Substitutions in a nanobody designed against an Enterobacteriaceae phage tail protein

The target is a phage tail protein from Enterobacteriaceae, or possibly one domain of it: MSYFYSPSRNAFYNSELKSDYYDALDAWPDDCIEVSDAVYQEFYLGYREGYKMVAGTDNQPSWEERPPLTHEEQVEQAEMMKQMRINEANNLINEKQWPSKLQLGRLNEMETTRFNAMLDYLELLENINVSDAPDIVWPLSPEV

The starting nanobody, numbered sequentially rather than by an antibody scheme, is: EVQLVESGGGLVQAGGSLRLSCVASGIRIGRAFLAWYRQPPGNERDWVATIDVDITYYADSVKGRFTVSRDNAKNTLYLQMNSLEPEDTATYYCWDAIAIIWGQGTLVTVSS

Backbone model:
């Protein structure tokens, strides 16, 4: 099993799948360079807080320090986090089929309590002012 | 160590839309070569879509209706499915073509 890195794509590829998968899509870059398992472990399976992976001058992956976020970027990130939490809560409500069960009279007492708690959580999320980033206190989801 | 968890499946009427999510752990999704596959009932697993960095690929049967995307901050791959047809009924799987890891799948049922 050999791992490859494309500096132009800043991405990894696995030679085990080349003929059966990547070539079928014409998706194996011309500039692929074989990399060690250590490079795969550090850069594909790992991360470094505050850094991003970039192609180095030696055409190997390397870590480049990220600039600090501006307040505008922090607000944008908070808005995305807010929407993600809202989406997750709504997806869970749908997966549990609570609205349909309520409509058909099949929602039991425990499910009713959990559904109400999730709706309260959604209301708390909607009331979050993302302009307070980065000083936002996120409510805990009642469903983990 | 690499795990992929799909969600967002469910029952939807023909012509409707769903968005599937695949949350990754143990990898950074922005460097991954990721795909969606689907397995219709009683059939083999079929390729749906692939994303490689900023390049996307689609099976002919879903072009124009499905869109693959990702959110690197949430480490999540998405499949937006529009104009759903009963033939889209399947279990949908997320797959990492570098680590060779499958998710457990999420069921999508499209009723006529």
């Amino acid at each position: 099993m050999s791992y490859f890195y494309s500096p132009s794509r800043n991405a990894f590829y696995n030679s085990e799948l080349k003929s059966d998968y990547y070539d079928a899509l014409d998706a194996w870059p011309d500039d692929c360079i074989e990399v060690s398992d250590a490079v795969y472990q550090e850069f594909y399976l790992g991360y470094r807080e505050g850094y991003k992976m970039v192609a180095g001058t030696d055409n190997q992956p390397s870590w480049e320090e990220r600039p600090p976020l501006t307040h505008e970027e922090q607000v944008e990130q908070a808005e995305m986090m807010k929407q993600m939490r809202i989406n997750e809560a709504n997806n869970l409500i749908n997966e549990k089929q609570w609205p349909s069960k309520l409509q058909l009279g099949r929602l039991n007492e425990m499910e009713t309590t959990r559904f109400n708690a999730m709706l309260d959580y959604l209301e708390l999320l909607e009331n979050i002012n993302v302009s307070d980033a980065p000083d936002i206190v996120w409510p805990l989801s009642p469903e983990v | 160590e690499v795990q992929l968890v799909e969600s967002g499946g469910g029952l939807v009427q023909a012509g409707g839309s769903l968005r599937l999510s695949c949350v990754a752990s143990g990898i950074r999704i922005g460097r991954a070569f990721l795909a969606w596959y689907r397995q219709p009932p009683g059939n083999e697993r079929d390729w749906v879509a692939t994303i490689d960095v900023d390049i996307t690929y689609y099976a002919d049967s879903v072009k124009g209706r499905f869109t693959v995307s990702r959110d690197n901050a949430k480490n999540t791959l998405y499949l937006q499915m529009n104009s759903l047809e009963p033939e889209d009924t399947a279990t949908y799987y997320c797959w990492d073509a570098i680590a060779i890891i499958w998710g457990q799948g999420t069921l999508v049922t499209v009723s006529s």

All structures and effects on binding described here come from computational prediction, and none is measured.

Step 1 introduces p.Ala97Pro into the binder's CDR3, and predicted affinity falls. Ala97 rests against target Tyr21 and makes a backbone hydrogen bond to target Tyr22. Proline keeps the packing but not the bond, and binder Ile100 loses contact with target Leu17. Proline restricts the backbone and lacks an amide hydrogen, either of which may disturb the loop in this background. The starting design remains the parent sequence.

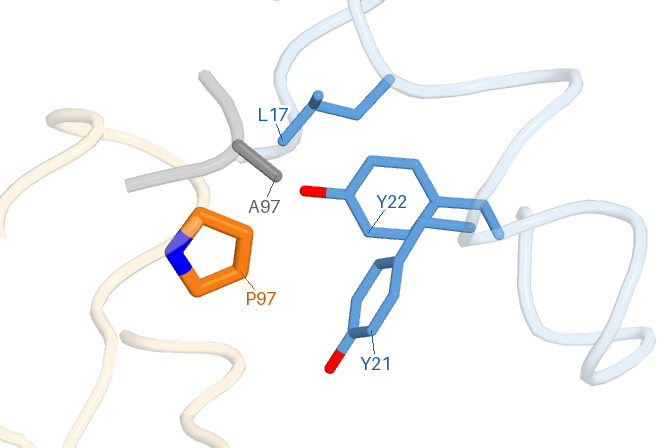
The p.Ala97Pro substitution, with the old side chain in gray, the new one in orange, and target Leu17, Tyr21 and Tyr22 in blue. Throughout, dashed lines are the polar contacts of just the one model drawn; the description keeps to bonds found in a majority of the models.

Step 2 combines p.Arg31Trp and p.Phe33Leu in CDR1 with p.Trp95Gln in CDR3, and is computed to be unfavorable. In the parent sequence, Arg31 engages target Asn10 and Met53, Phe33 lies against target Tyr13, Tyr21, Tyr22, Leu25 and Ala27, and Trp95 covers target Leu17 and Tyr21. The variant cannot be placed reliably on the target. Removing aromatic rings from this hydrophobic patch is a plausible cause, but the individual effects cannot be separated.

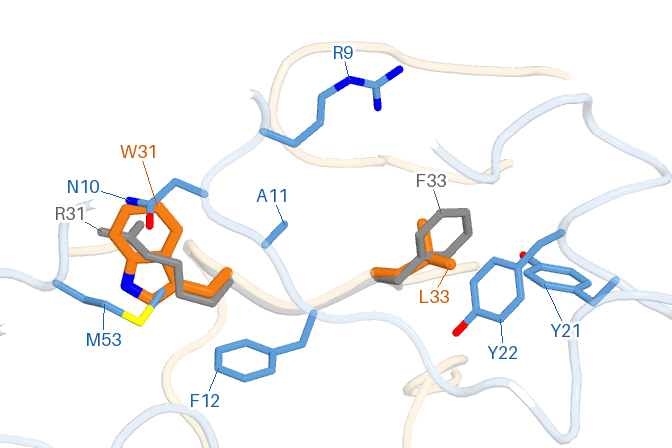
The p.Arg31Trp and p.Phe33Leu substitutions, laid onto the earlier pose, near target Asn10, Tyr21, Tyr22 and Met53.

In step 3, p.Phe33Tyr in CDR1 is expected to reduce affinity. It adds only a hydroxyl to the ring lying among target Tyr13, Tyr21, Tyr22, Leu25 and Ala27, yet the binding mode becomes uncertain. The site may lack room for that hydroxyl, or a partner to compensate for burying it.

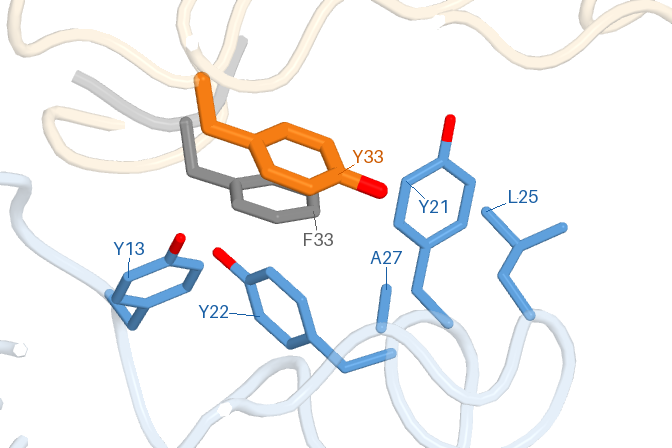
The p.Phe33Tyr substitution among target Tyr13, Tyr21, Tyr22, Leu25 and Ala27.

Step 4 makes p.Ala99Ile in CDR3, and predicted affinity decreases. Ala99 only grazes target Tyr40 and Tyr44, and with isoleucine no dependable complex emerges. A larger, branched side chain may crowd these rings or distort the loop.

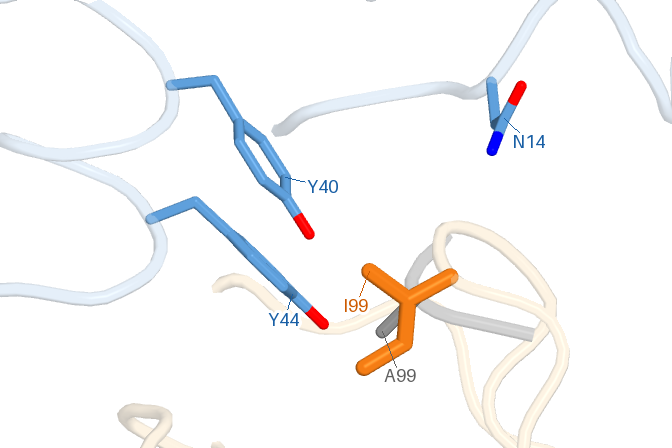
The p.Ala99Ile substitution, laid onto the earlier pose, with target Asn14, Tyr40 and Tyr44.

With p.Arg31Asn in CDR1 at step 5, predicted affinity rises. Arg31 contacts target Asn10 and Met53 and hydrogen-bonds to the Met53 backbone, whereas asparagine retains only the packing against Met53. Binder Arg28, however, gains hydrogen bonds to the backbone of target Phe43 and Gly46, so the shorter, neutral residue may let CDR1 settle more comfortably. This variant becomes the parent sequence.

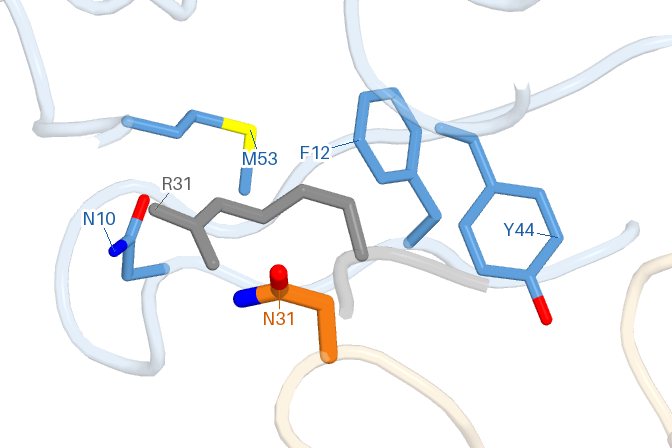
The p.Arg31Asn substitution with target Asn10, Phe12, Tyr44 and Met53.

Step 6, p.Leu34Phe in CDR1, is computed to be unfavorable. Leu34 has no persistent contact with the target, and phenylalanine merely brushes target Tyr21. Elsewhere, binder Asn31 gains a main-chain hydrogen bond with target Phe12, while binder Val53 and Ile98 gain packing against target Arg9 and Tyr13, respectively. These added contacts do not explain the outcome.

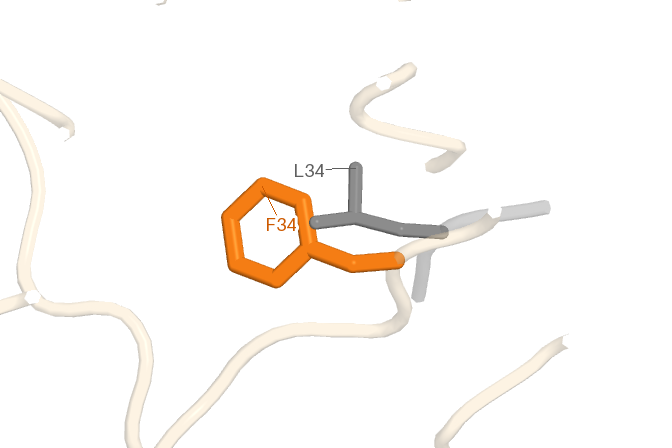
The p.Leu34Phe substitution, with no target residue close enough to be drawn.

Step 7 joins p.Phe33Met and p.Leu34Phe in CDR1 with p.Ile98Leu in CDR3, and predicted affinity increases. Met33 keeps only target Tyr21 and Tyr22 from the patch that phenylalanine covers, and Phe34 is peripheral. Leu98 preserves isoleucine's packing against target Tyr3, Phe12 and Tyr44 and its backbone hydrogen bond to target Asn14, and extends the packing to Tyr13, Asn14 and Tyr40. Binder Ile27 also reaches target Leu45, and binder Asn31 gains a main-chain bond with target Phe12 and contact with target Tyr44. The reshaped hydrophobic residues may fit this aromatic surface better together, although none can be credited alone. All three are carried into the parent sequence.

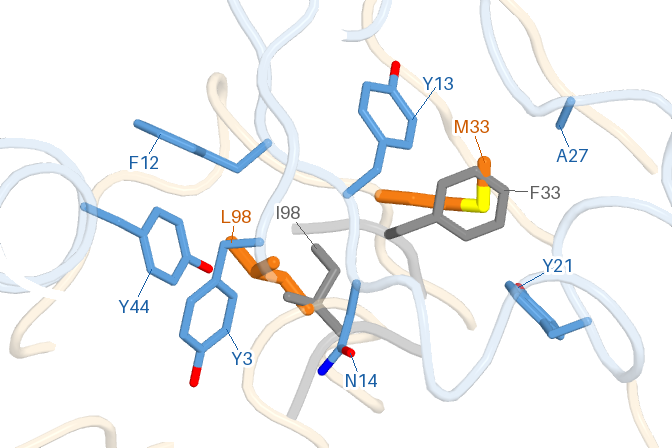
The p.Ile98Leu and p.Phe33Met substitutions with target Tyr3, Phe12, Tyr13, Asn14, Tyr21 and Tyr44.

Step 8 applies p.Asn31Val and p.Ala32Ile in CDR1 and p.Asp52Thr in CDR2, and predicted affinity falls sharply. In the parent sequence, Asn31 hydrogen-bonds to the backbone of target Asn10 and Phe12, Ala32 sits against target Tyr44, and Asp52 bonds to target Arg9 and Tyr13. The variant has no well-defined placement. All the new residues branch at the beta carbon, which may be hard to accommodate where the chains approach closely.

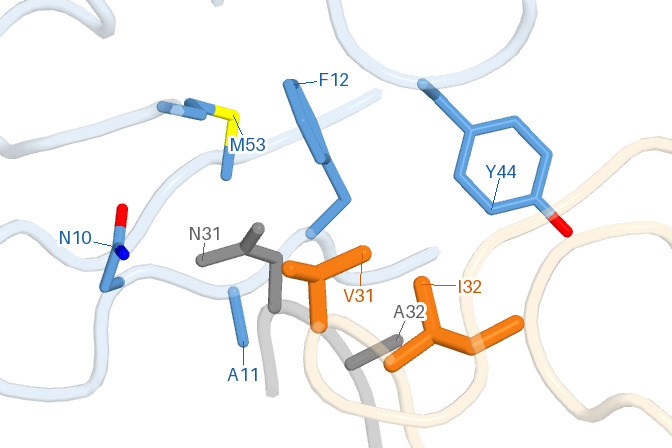
The p.Asn31Val and p.Ala32Ile substitutions with target Asn10, Ala11, Phe12, Tyr44 and Met53.

Step 9 tests p.Ala97Pro in the current parent sequence, where it is expected to reduce affinity. The residue stays against target Tyr21 but exchanges its backbone hydrogen bond to target Tyr22 for one to Asn14. Binder Arg28 loses its bond to target Phe43, and binder Asn31 and Ile100 separate from target Tyr44 and Leu17, respectively. The new bond apparently does not offset losses across CDR1 and CDR3.

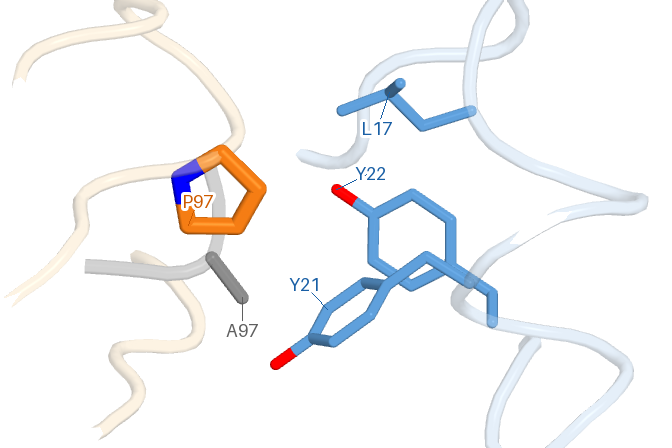
The p.Ala97Pro substitution beside target Leu17, Tyr21 and Tyr22.

In step 10, p.Ile27Leu in CDR1, p.Tyr57Leu in CDR2 and p.Leu98Ser in CDR3 are together computed to be strongly unfavorable. Before the change, Ile27 contacts target Tyr44 and Leu45, Tyr57 covers target Leu25 and Ala27, and Leu98 occupies the aromatic site around target Phe12. Afterward, the binder's position is uncertain. A small, polar serine probably fills that site poorly, though the other substitutions may contribute.

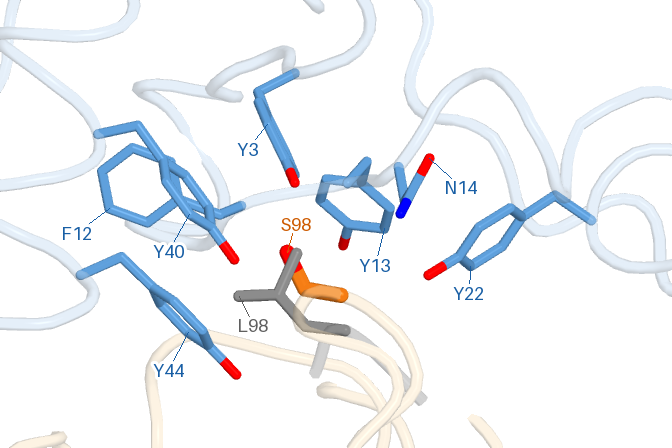
The p.Leu98Ser substitution with target Tyr3, Phe12, Tyr13, Asn14, Tyr40 and Tyr44.

Step 11 combines the reversions p.Met33Phe and p.Leu98Ile with p.Ile55Thr in CDR2, and predicted affinity decreases markedly. Phe33 regains target Tyr13, Leu25 and Ala27, and Thr55 replaces packing against target Arg9 with a hydrogen bond. Ile98 lacks leucine's packing against target Tyr3, Asn14 and Tyr40, and binder Asn31 loses target Tyr44. Broader contact at position 33 thus does not ensure a predicted gain, but the cost cannot be assigned to one substitution.

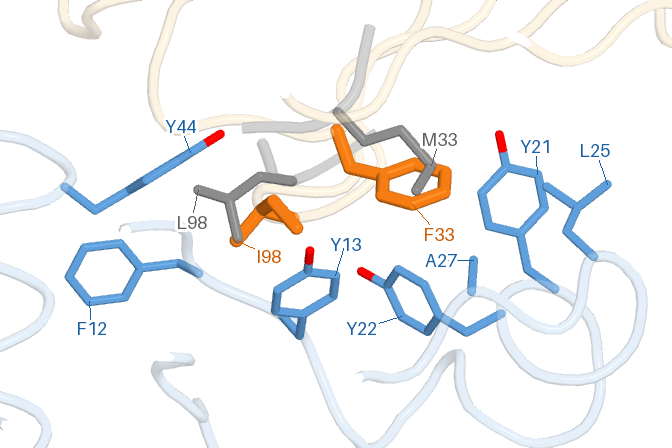
The p.Leu98Ile and p.Met33Phe substitutions with target Phe12, Tyr13, Tyr21, Tyr22, Leu25, Ala27 and Tyr44.

At step 12, p.Val53Glu in CDR2 is expected to reduce affinity. Valine lies against target Arg9, whereas glutamate only skims target Ser8 and Arg9 and forms no salt bridge despite its complementary charge. Binder Met33 gains target Tyr13 and Ala27, which may be too little to repay the packing lost in this background.

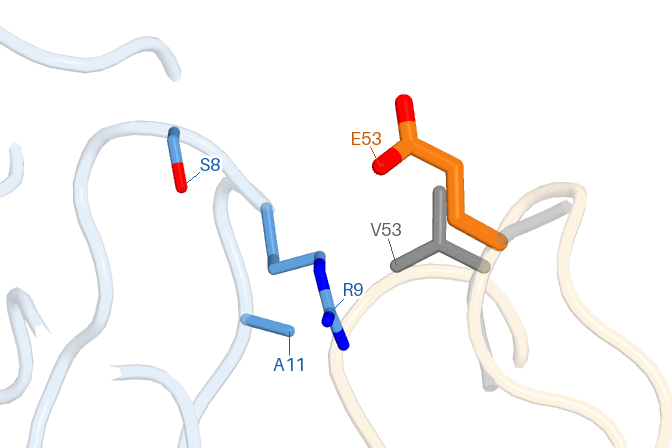
The p.Val53Glu substitution with target Ser8, Arg9 and Ala11.

Step 13, p.Ile29Val in CDR1, leaves predicted affinity essentially unchanged. Neither side chain makes lasting contact with the target, which probably explains the tolerance, although binder Ile27 loses target Leu45. The parent sequence keeps Ile29.

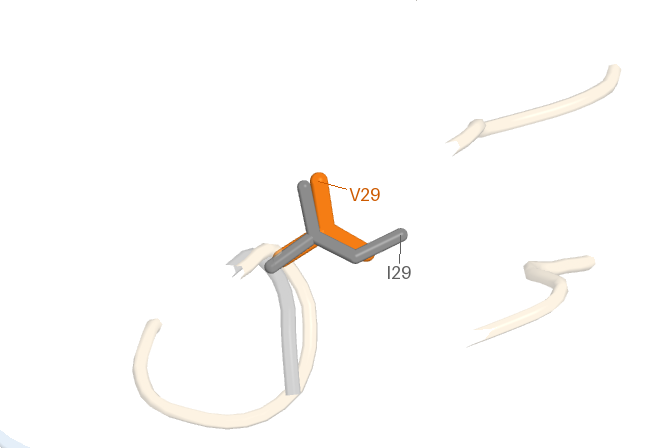
The p.Ile29Val substitution, with no target residue near enough to be shown.

Step 14 introduces p.Leu98Val in CDR3, and predicted affinity stays about level. Valine retains target Tyr3, Phe12 and Tyr44 and the backbone bond to Asn14, but gives up packing against Tyr13, Asn14 and Tyr40. Binder Asn31 also loses target Tyr44. A smaller hydrophobic residue seems sufficient, which cautions against attributing the gain in step 7 to leucine's wider reach. Leu98 is retained.

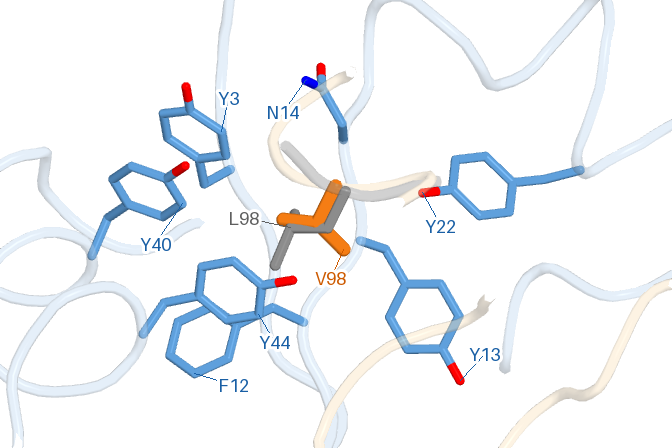
The p.Leu98Val substitution with target Tyr3, Phe12, Tyr13, Asn14, Tyr40 and Tyr44.

Step 15 makes p.Asp52Phe and p.Asp54Arg in CDR2 and p.Asp96Ser in CDR3, and predicted affinity falls steeply. In the parent sequence, Asp52 hydrogen-bonds to target Arg9 and Tyr13, Asp54 forms a salt bridge with target Arg9, and Asp96 bonds to target Tyr44. No reliable arrangement is found for the variant. Charge repulsion at Arg9, added bulk at binder position 52 and loss of the Tyr44 bond are all possible causes.

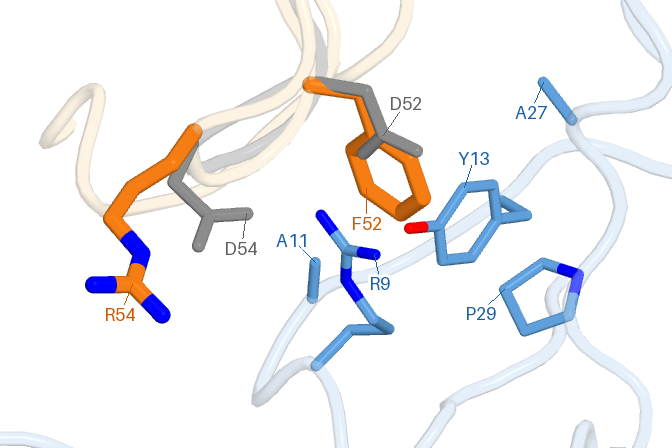
The p.Asp52Phe and p.Asp54Arg substitutions, laid onto the earlier pose, with target Arg9, Ala11, Tyr13, Ala27 and Pro29.

In step 16, p.Arg28Phe in CDR1 is computed to be roughly neutral. Arginine's hydrogen bonds to the backbone of target Phe43 and Gly46 give way to a glancing contact with target Tyr44, and binder Asn31 loses its bond to target Asn10. These bonds appear dispensable, so those of Arg28 may not account for the gain in step 5. The parent sequence keeps Arg28.

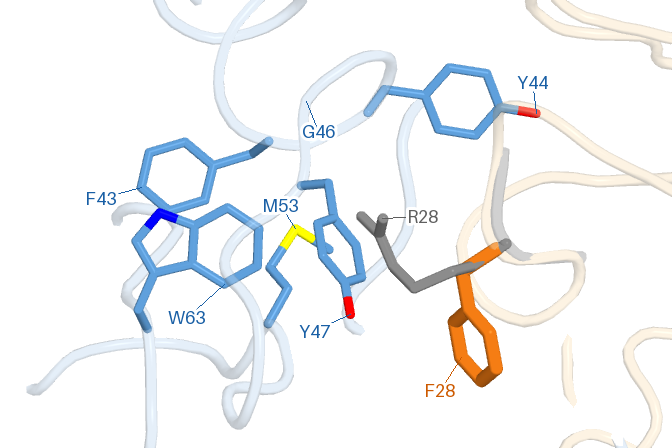
The p.Arg28Phe substitution with target Phe43, Tyr44, Gly46, Tyr47, Met53 and Trp63.

Step 17 combines p.Asp52Gly and p.Val53Glu in CDR2 with p.Ala97Pro in CDR3, and predicted affinity rises. Gly52 gives up aspartate's bonds to target Arg9 and Tyr13, while Glu53 rests against Arg9 as valine does. Pro97 keeps target Tyr21 and bonds through its backbone to target Asn14 instead of Tyr22. Binder Met33 gains target Tyr13 and Ala27 and trades packing against Tyr21 for a backbone hydrogen bond, while binder Asn31 and Leu98 lose their bonds to target Asn10 and Asn14, respectively. Because Glu53 and Pro97 are each unfavorable alone in the same parent sequence, glycine may supply room or flexibility that accommodates them, but it is not tested alone. The variant becomes the parent sequence.

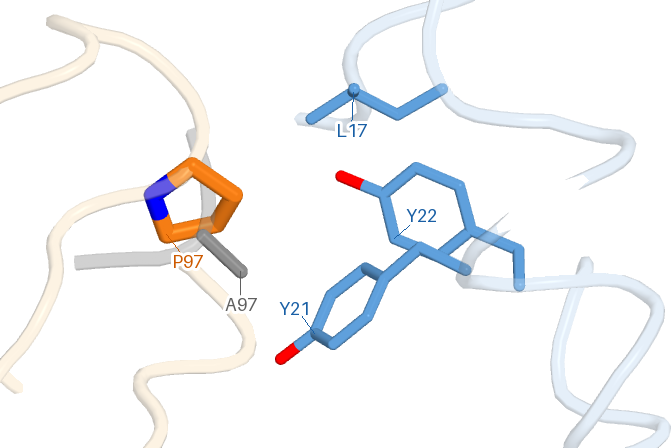
The p.Ala97Pro substitution with target Leu17, Tyr21 and Tyr22.

Step 18 brings together p.Gly30Trp and p.Phe34Leu in CDR1 and p.Ala99Phe in CDR3, and is expected to reduce affinity greatly. Gly30 lightly touches target Asn10 and Ala11, whereas tryptophan finds no stable partner, and position 34 stays marginal. Phe99 reaches target Tyr44 and Leu45, and binder Asn31 recovers its bond to target Asn10. However, binder Glu53, Asp96 and Leu98 lose packing against target Arg9, Tyr44 and Tyr40, respectively. Bulk at position 99 may displace its neighbors, consistent with step 4, though its effect is not isolated here.

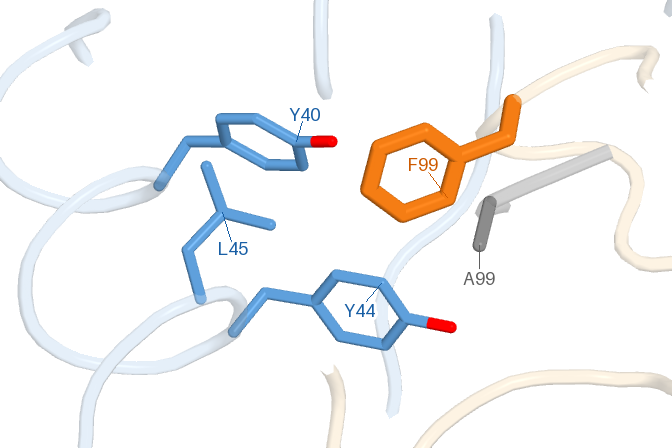
The p.Ala99Phe substitution with target Tyr40, Tyr44 and Leu45.

The best design is that of step 17, whose predicted affinity is far above that of the start. It carries p.Arg31Asn, p.Phe33Met, p.Leu34Phe, p.Asp52Gly, p.Val53Glu, p.Ala97Pro and p.Ile98Leu: EVQLVESGGGLVQAGGSLRLSCVASGIRIGNAMFAWYRQPPGNERDWVATIGEDITYYADSVKGRFTVSRDNAKNTLYLQMNSLEPEDTATYYCWDPLAIIWGQGTLVTVSS

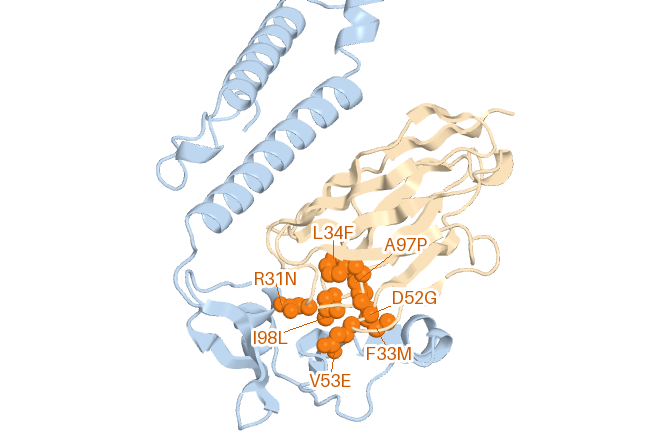
The whole final complex, with the target in pale blue, the binder in pale orange and side chains that differ from the start as orange spheres.

The predictions favor a binder that covers this target's aromatic surface with well-fitted hydrophobic side chains. Binder position 98 suits an aliphatic residue, leucine or valine, against target Tyr3, Phe12 and Tyr44. The patch around target Tyr21, Tyr22 and Leu25 is served by binder Met33, alongside Trp47, Thr50, Tyr57, Trp95 and Pro97. At binder position 31, compact, polar asparagine is preferred to arginine and pairs with the backbone of target Phe12, while binder Ile27, Ala32 and the hydrogen-bonding Asp96 surround target Tyr44. Binder Met33, Phe34 and Leu98 are favored as a group, as are Gly52, Glu53 and Pro97, whereas positions 28 and 29 tolerate the substitutions tried.

The predictions disfavor tyrosine at binder position 33, bulk at 99, and Phe34, Glu53 or Pro97 introduced alone. Less certainly, since the evidence comes from combined substitutions, they also argue against polar replacements at 95 and 98, beta-branched residues at 31, 32 and 52, and a positive charge facing target Arg9.